# Mutating a minibinder against 4a-hydroxytetrahydrobiopterin dehydratase

The target was 4a-hydroxytetrahydrobiopterin dehydratase from Piscirickettsiaceae: MNERWKLKKKPASLEARFEFNDFEKLRAFLDELAEQADLLDHHPNISFGRGHASVIIYSNSEELTEIDYALAKGIDEGFHRVTAYLQGSES

The starting minibinder: QNSKYAFLYEFDSKTKTLKKIEGSVSRKEYKKNLNILLDKEEELDEDGENYIYFPPTSPKEAAEDIVKSLKDYLSDEQLKEIYLDIVNQ

In silico complex, binder last:
Amino acid sequence: MNERWKLKKKPASLEARFEFNDFEKLRAFLDELAEQADLLDHHPNISFGRGHASVIIYSNSEELTEIDYALAKGIDEGFHRVTAYLQGSES
Amino acid sequence: QNSKYAFLYEFDSKTKTLKKIEGSVSRKEYKKNLNILLDKEEELDEDGENYIYFPPTSPKEAAEDIVKSLKDYLSDEQLKEIYLDIVNQ
């Protein structure tokens, strides 16, 4: 799990903030995130503005479980794909 | 109980108003609901949260999550007002 994710305990959750230099990257990131959430049937809370997204993964139980960490990993992988791929095409 | 609420909100930091956006109430349409918010991007504000989405099933859960999302942008008094406004719908 990437150090971007902050572990919280009241309630059990993983929180991360993602920064983007344009809205196209933000949109692509959220599309990737939604696909991962649907795949795992575990859907995070999202807030976003022009160049950032804040994601909160709440555990379904009193403690974080494997599905919470799997979702966080999938979201991280989507972020890396979006920033690496779209950054290259933008150049 | 296959129907789950989706709460989609637009927050305007200048007027400090929270507007519920009409969207699908189905949890199965997570991506579609998220795109409803993304399609309203023309009024995005660089300094604040503009849109909030989460799939809770109750106004109380919605209010708690929205307050958490806005905690860095608003005072405790403003957050309390938003919380009460949502749970009293």
């Amino acid at each position: 799990m990437n150090e971007r994710w902050k572990l919280k305990k009241k309630p059990a959750s993983l929180e991360a903030r993602f920064e983007f230099n344009d809205f196209e990257k933000l949109r692509a990131f959220l599309d990737e995130l939604a696909e991962q959430a649907d795949l795992l049937d575990h859907h995070p809370n999202i807030s976003f503005g022009r160049g950032h997204a804040s994601v909160i993964i709440y555990s379904n139980s009193e403690e974080l479980t494997e599905i919470d960490y799997a979702l966080a990993k999938g979201i991280d992988e989507g972020f890396h794909r979006v920033t690496a791929y779209l950054q290259g095409s933008e150049s | 109980q296959n129907s789950k609420y989706a709460f989609l909100y637009e927050f305007d930091s200048k007027t400090k108003t929270l507007k519920k956006i009409e969207g699908s109430v189905s949890r199965k349409e997570y991506k579609k609901n998220l795109n409803i918010l993304l399609d309203k991007e023309e009024e995005l504000d660089e300094d604040g949260e503009n849109y909030i989405y989460f799939p809770p099933t109750s106004p109380k859960e919605a209010a708690e999550d929205i307050v958490k999302s806005l905690k860095d942008y608003l005072s405790d008094e403003q957050l309390k007002e938003i919380y009460l406004d949502i749970v009293n719908q």

Every structure and binding outcome here was computed, not measured.

## The first helix and third strand

The first variant put threonine in place of the binder's Tyr30, isoleucine in place of Leu34, and tyrosine in place of both Asp39 and Asp65, giving a much looser predicted binder. On the first helix, Tyr30 had lain against target Leu33, Ala34, Ala37 and His43, Leu34 against target Leu30, and Asp39 had paired with target Arg27. No reliable pose emerged to show which change mattered, and the starting design remained the current lead.

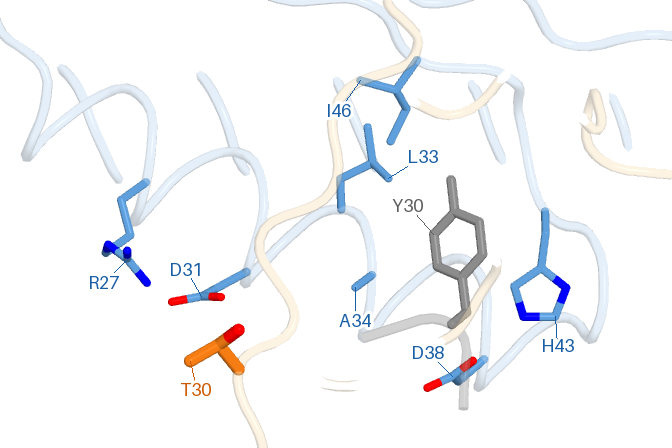
Threonine (orange) in place of Tyr30 (gray), overlaid on the earlier pose, with target Leu33, Ala34 and His43 (blue). Throughout, dashed lines are the polar contacts of just the one model drawn; the discussion ignores those that don't recur across predictions.

Isoleucine in place of Glu41, phenylalanine in place of Tyr51, serine in place of Pro55 and glutamine in place of Asp65 boosted predicted binding. Glu41 had touched only target Phe23, whereas Ile41 also reached Phe48 and Gly49, a plausible fit for a nonpolar side chain. On the second helix, Gln65 kept the hydrogen bond to target Asn45 and traded target Tyr58 for Ile56 and the Ile46 backbone. No mutation was isolated, and all four passed into the current lead.

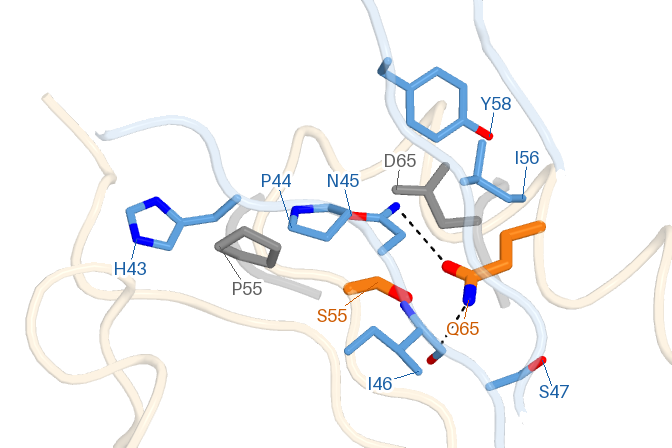
Glutamine in place of Asp65 and serine in place of Pro55, with target Asn45, Ile56 and Tyr58.

Glutamine in place of Tyr30, alanine in place of Lys31, glutamate in place of Ser55 and methionine in place of Glu61 strongly destabilized the modelled complex. The binder shifted, losing Tyr30's broad packing and Lys31's salt bridge to target Glu35. Leu34 also left target Leu30 and Ile46, suggesting that this end of the helix had come loose.

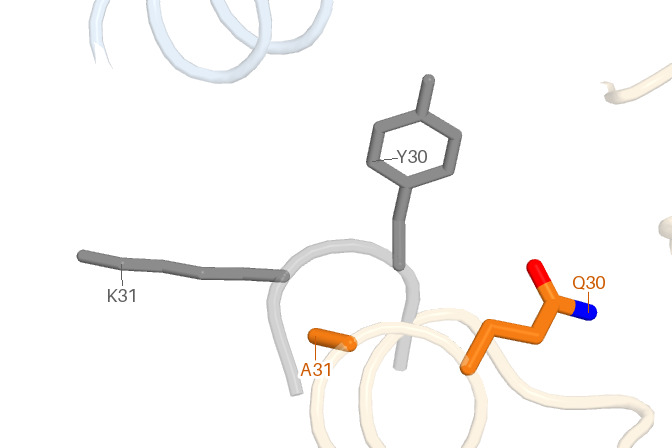
Glutamine in place of Tyr30 and alanine in place of Lys31, with the old binder overlaid on the new pose.

With alanine in place of Lys31, leucine in place of Asn35, glutamate in place of Asp45 and asparagine in place of Tyr53, predicted affinity fell far below the current lead's. Asn35 had hydrogen-bonded to target Arg27 and Asp31, which a leucine side chain cannot do. The pose was too uncertain to confirm that explanation.

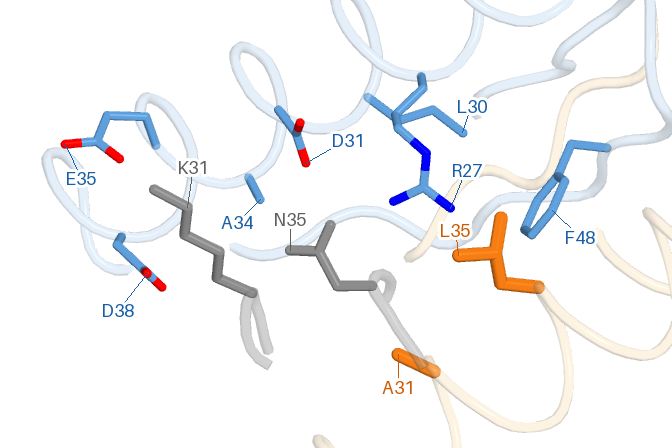
Leucine in place of Asn35 and alanine in place of Lys31, overlaid on the earlier pose near target Arg27, Asp31 and Glu35.

Lysine in place of Arg27, histidine in place of Leu34, methionine in place of Gln65 and leucine in place of Lys68 were predicted to make the binder much looser. No dependable pose resulted. Polar histidine may have suited target Leu30 and Ile46 poorly, and the second helix gave up the groups that had bonded to target Asn45 and Glu15.

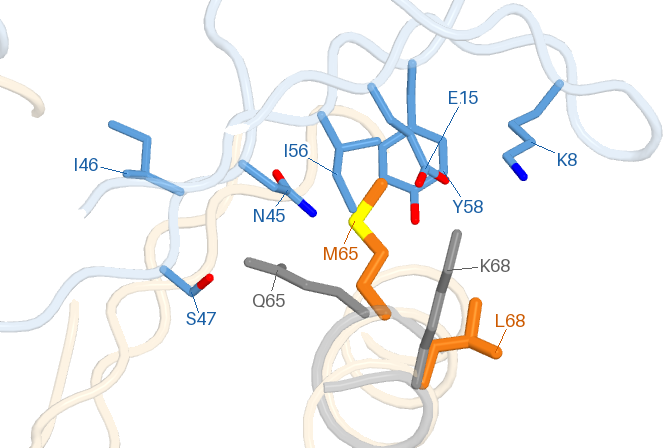
Methionine in place of Gln65 and leucine in place of Lys68, overlaid on the earlier pose near target Glu15 and Asn45.

Swapped into the current lead, valine in place of Ile41, proline in place of Asp45, lysine in place of Tyr53 and arginine in place of Glu61 severely impaired computed binding. Val41 preserved isoleucine's contacts, but Lys53 only grazed target Ser47, where tyrosine had packed. Phe51 also lost target His52, so the trouble may have lain along the third strand.

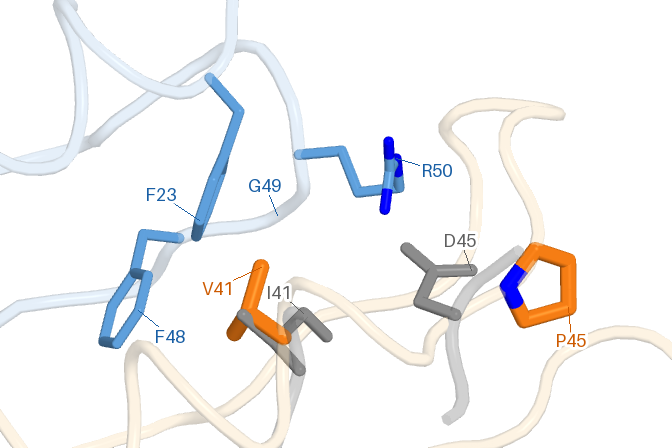
Valine in place of Ile41 and proline in place of Asp45, with target Phe23, Phe48 and Arg50.

The modelled complex was greatly destabilized by lysine in place of the binder's Arg27, leucine in place of Tyr30, tyrosine in place of Leu37 and phenylalanine in place of Leu38. Of tyrosine's partners, Leu30 retained only target Ala34 and His43, and Tyr37 lost target Phe48. Phe38 kept leucine's contacts, making thinner packing elsewhere on the helix the likelier cause.

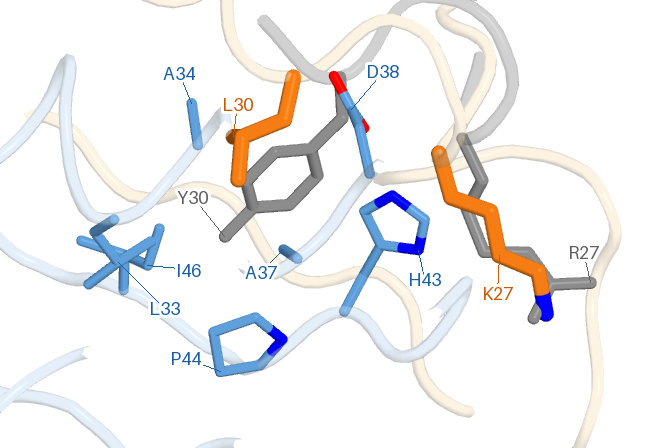
Leucine in place of Tyr30 and lysine in place of Arg27, with target Ala34 and His43.

The model suggested much lower affinity with glutamate in place of Tyr30, histidine in place of Tyr53, asparagine in place of Pro56 and leucine in place of Thr57. In the loop after the third strand, Pro56 had rested on target His43, Pro44 and Asn45, and Thr57 had hydrogen-bonded to that asparagine. A charge in Tyr30's largely nonpolar site could also have hurt, but the variant could not be placed reliably.

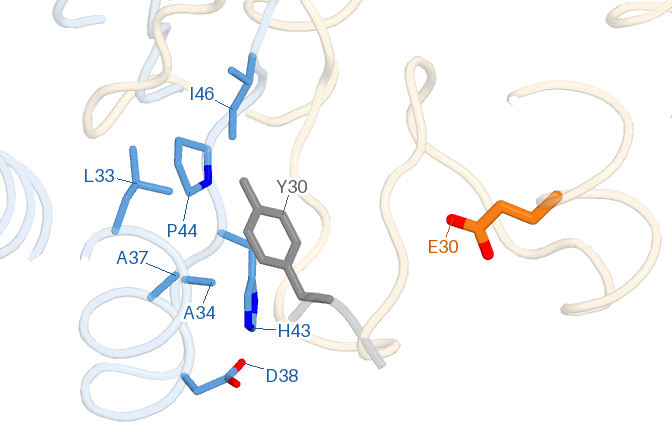
Glutamate in place of Tyr30, overlaid on the earlier pose near target Leu33, Ala37 and His43.

Aspartate in place of Ile52, asparagine in place of Phe54, valine in place of Ser55 and lysine in place of Gln65 gave a far looser predicted binder. Ile52 and Phe54 had paired backbone to backbone with target Phe48 and Ile46. Aspartate and asparagine are poor strand formers and may have undermined that pairing, though no trustworthy pose was available to check.

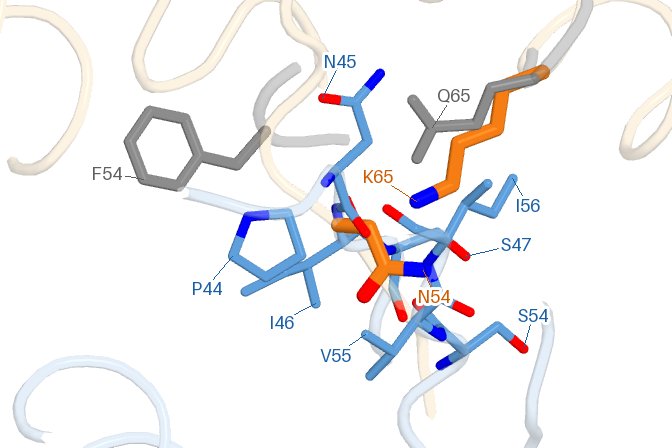
Lysine in place of Gln65 and asparagine in place of Phe54, overlaid on the earlier pose near target Asn45 and Ile46.

Introducing tryptophan in place of Leu38, glutamine in place of Tyr53, histidine in place of Ser55 and methionine in place of Gln65 badly impaired predicted binding. Leu38 had nestled among target Phe23, Arg27, Leu30 and Phe48, where tryptophan was perhaps too bulky, and methionine could not reproduce Gln65's hydrogen bonds. The new contacts remained uncertain.

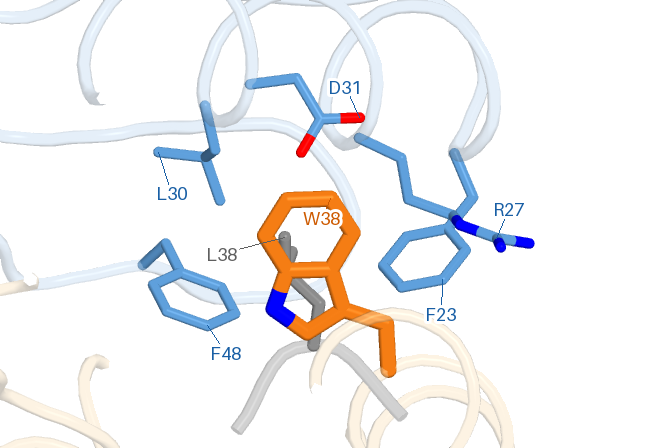
Tryptophan in place of Leu38, with target Phe23, Arg27, Leu30 and Phe48.

Histidine in place of Asn35, glutamine in place of Leu37, tryptophan in place of Ile52 and alanine in place of Glu64 left the computed complex far less stable. His35 kept a hydrogen bond to target Asp31 but lost the one to Arg27. Gln37 still touched target Phe48 and Trp52 maintained the strand pairing, so the contacts did not explain so large a drop.

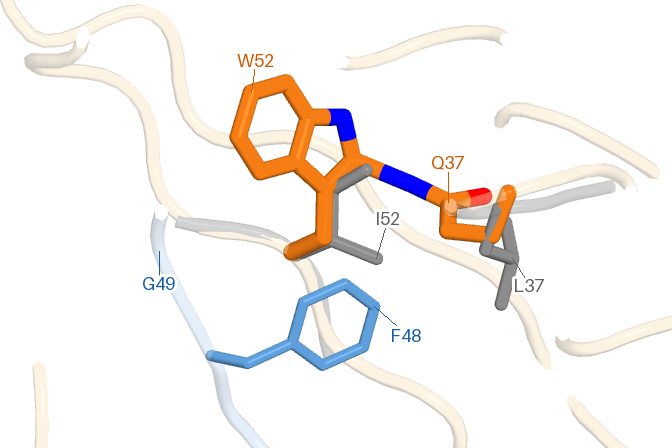
Tryptophan in place of Ile52 and glutamine in place of Leu37, with target Phe48 and Gly49.

With threonine in place of Tyr30, aspartate in place of Asn35, leucine in place of Phe54 and lysine in place of Thr57, predicted affinity rose far above the current lead's. Thr30 still packed against target Ala34 and Ala37, and gained a hydrogen bond to target His43 and a backbone-mediated one to Asp38. Leu54 added packing to its backbone pairing with target Ile46, while the unchanged Lys28 formed a salt bridge to target Asp41.

These gains apparently outweighed placing Asp35 near the like-charged target Asp31 and losing Thr57's bond to target Asn45. Thr30 had also appeared in the first variant, so its company evidently mattered. All four mutations were carried into the current lead.

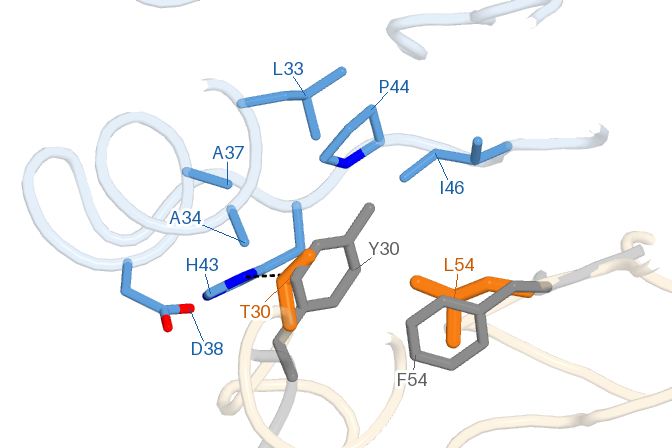
Threonine in place of Tyr30 and leucine in place of Phe54, with target Ala34, Asp38, His43 and Ile46.

## The first helix and its flanking loops

Asparagine in place of Lys28, lysine in place of Glu29, tryptophan in place of Leu54 and glutamine in place of Pro56 made the binder much looser in the prediction. Neutral Asn28 lost the salt bridge to target Asp41, and Gln56 let go of target Pro44 and Asn45. Trp54 kept leucine's contacts, which pointed tentatively to the loops.

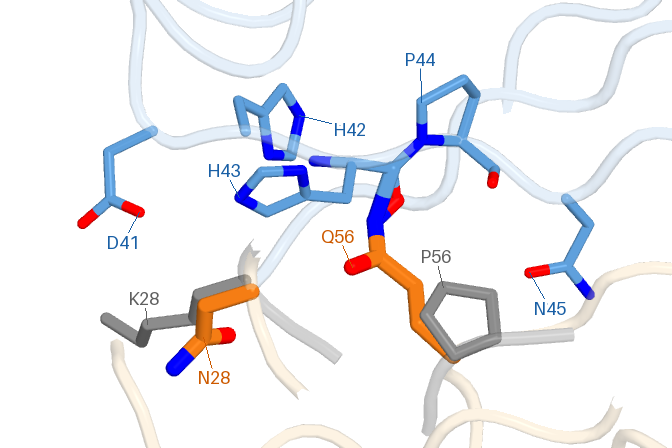
Glutamine in place of Pro56 and asparagine in place of Lys28, with target Asp41, His43 and Asn45.

Arginine in place of Lys28, proline in place of Ile41, lysine in place of Glu46 and glutamate in place of Gly48 sharply impaired modelled binding. The binder moved, and Arg28 found no lasting partner despite keeping the positive charge. Pro41 held only target Phe23 and may have distorted the helix, while Lys46 brought a like charge beside target Arg50.

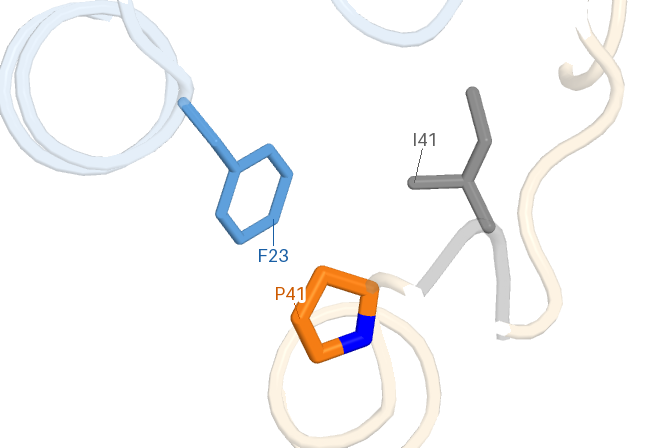
Proline in place of Ile41 near target Phe23, with the old binder overlaid on the new pose.

Lysine in place of Glu29, arginine in place of Thr30, valine in place of Leu34 and tyrosine in place of Asp45 heavily destabilized the predicted complex. Without a credible pose, the reasons were guesses. Arginine may have crowded threonine's site by target Ala34, and the shorter valine may have fallen short of target Leu30 and Ile46.

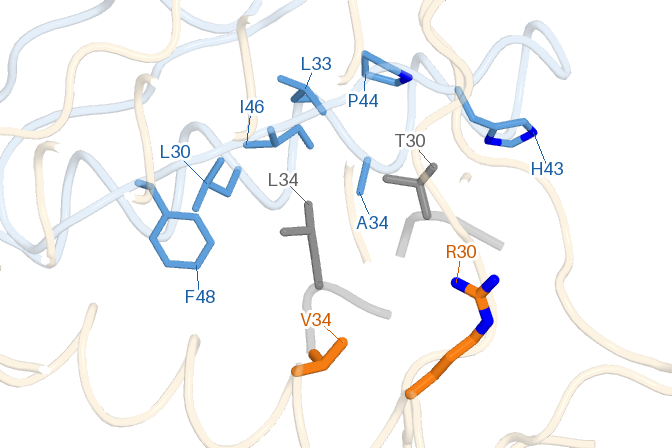
Arginine in place of Thr30 and valine in place of Leu34, overlaid on the earlier pose near target Leu30, Ala34 and Ile46.

The model put affinity much lower with phenylalanine in place of Thr30, glutamate in place of Ile41, aspartate in place of Glu46 and alanine in place of Pro56. In a shifted pose, Phe30 recovered much of the original tyrosine's packing but lacked threonine's hydrogen bonds. Glu41 exchanged packing on target Phe48 and Gly49 for a salt bridge to target Arg50, and Ala56 lost contact, perhaps being too small.

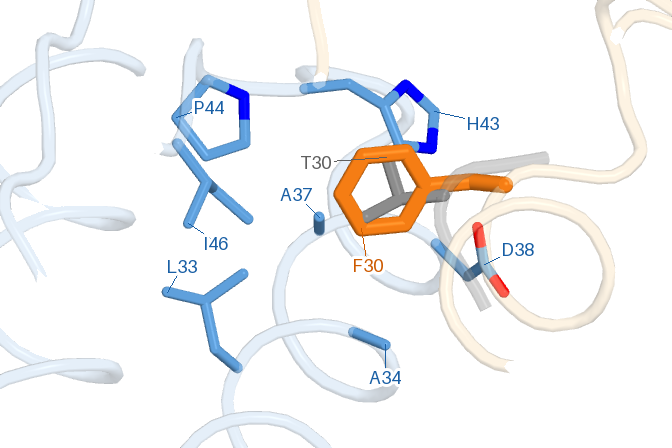
Phenylalanine in place of Thr30, with target Leu33, Ala34, Ala37 and His43.

Aspartate in place of Glu29, lysine in place of Leu34, glutamate in place of Asp35 and leucine in place of Phe51 were expected to give a far looser binder. Lys34 and Glu35 formed salt bridges to target Asp31 and Arg27, respectively. However, the pose shifted, position 34 lost target Ile46, and Thr30 lost target Ala37 and Asp38. Charge pairing seemed a poor substitute for that fit.

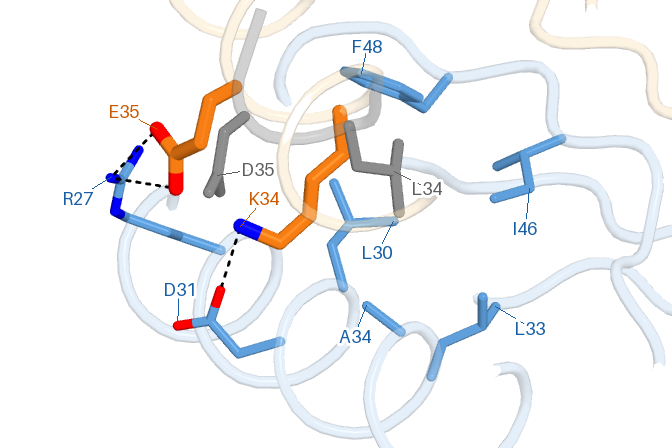
Lysine in place of Leu34 and glutamate in place of Asp35, with target Arg27, Asp31 and Ile46.

## Around target Phe23 and Phe48

Tryptophan in place of Gly48, leucine in place of Phe51, aspartate in place of Ile52 and tyrosine in place of Leu54 greatly weakened computed binding. From its loop, Trp48 spread over target Phe23, Phe48, Gly49 and Arg50. Yet the binder shifted, with Leu51 taking over the pairing to target Phe48 and positions 52 and 54 losing their backbone bonds. The added packing probably could not offset the displaced strand.

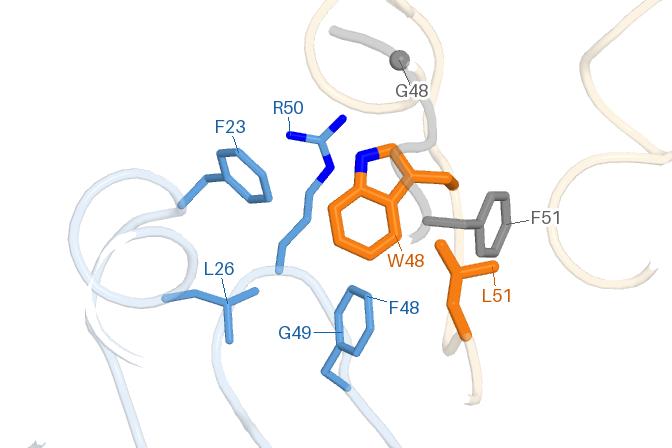
Tryptophan in place of Gly48 and leucine in place of Phe51 near target Phe23 and Phe48, with the old binder overlaid on the new pose.

Isoleucine in place of Leu37, aspartate in place of Leu38, arginine in place of Glu46 and tyrosine in place of Ser69 markedly destabilized the modelled complex. The pose changed, and Arg46 lost target Arg50. Ile37 still met target Phe48, but Asp38 abandoned target Phe23, Leu30 and Phe48 for a salt bridge to Arg27, probably a costly loss of hydrophobic contact.

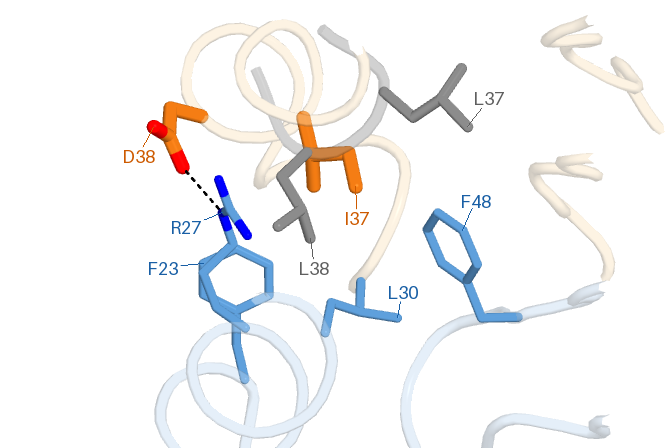
Aspartate in place of Leu38 and isoleucine in place of Leu37 near target Arg27 and Phe48, with the old binder overlaid on the new pose.

## The whole interface

The best design combined Ile41, Phe51, Ser55 and Gln65 with Thr30, Asp35, Leu54 and Lys57. Its interface was confidently modelled, and its predicted binding far exceeded the starting design's.

Its sequence: QNSKYAFLYEFDSKTKTLKKIEGSVSRKETKKNLDILLDKIEELDEDGENFIYLSPKSPKEAAEQIVKSLKDYLSDEQLKEIYLDIVNQ

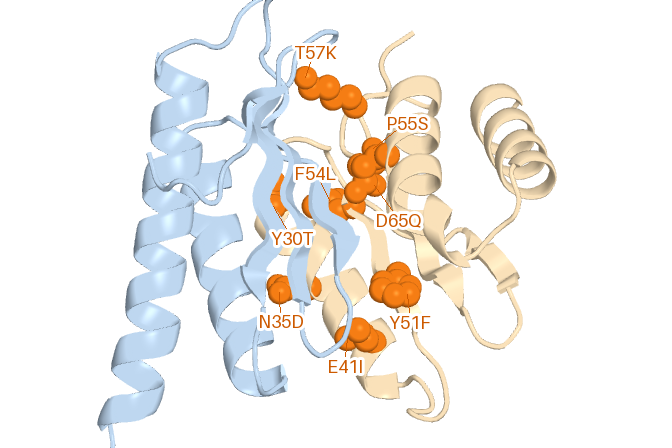
The final complex, with the target pale blue, the binder pale orange and side chains that differ from the start as orange spheres.

Because mutations always came in groups, preferences at single positions were inferences. The predictions favored a nonpolar helix face of Leu34, Leu37, Leu38 and Ile41 over target Phe23, Leu30, Ile46 and Phe48. Alongside it, they favored hydrophobic Ile52 and Leu54 pairing with the target's strand, and aromatic Tyr53 over target Ser47.

At the rim, they favored lysines at 28 and 68 facing target Asp41 and Glu15, a small hydrogen-bonding threonine at 30, and Pro56 and Gln65 against target Asn45. They disfavored variants with charges at 34, 38 or 52, proline in the helix, or positive charge at 46 beside target Arg50, even when new salt bridges or aromatic contacts appeared.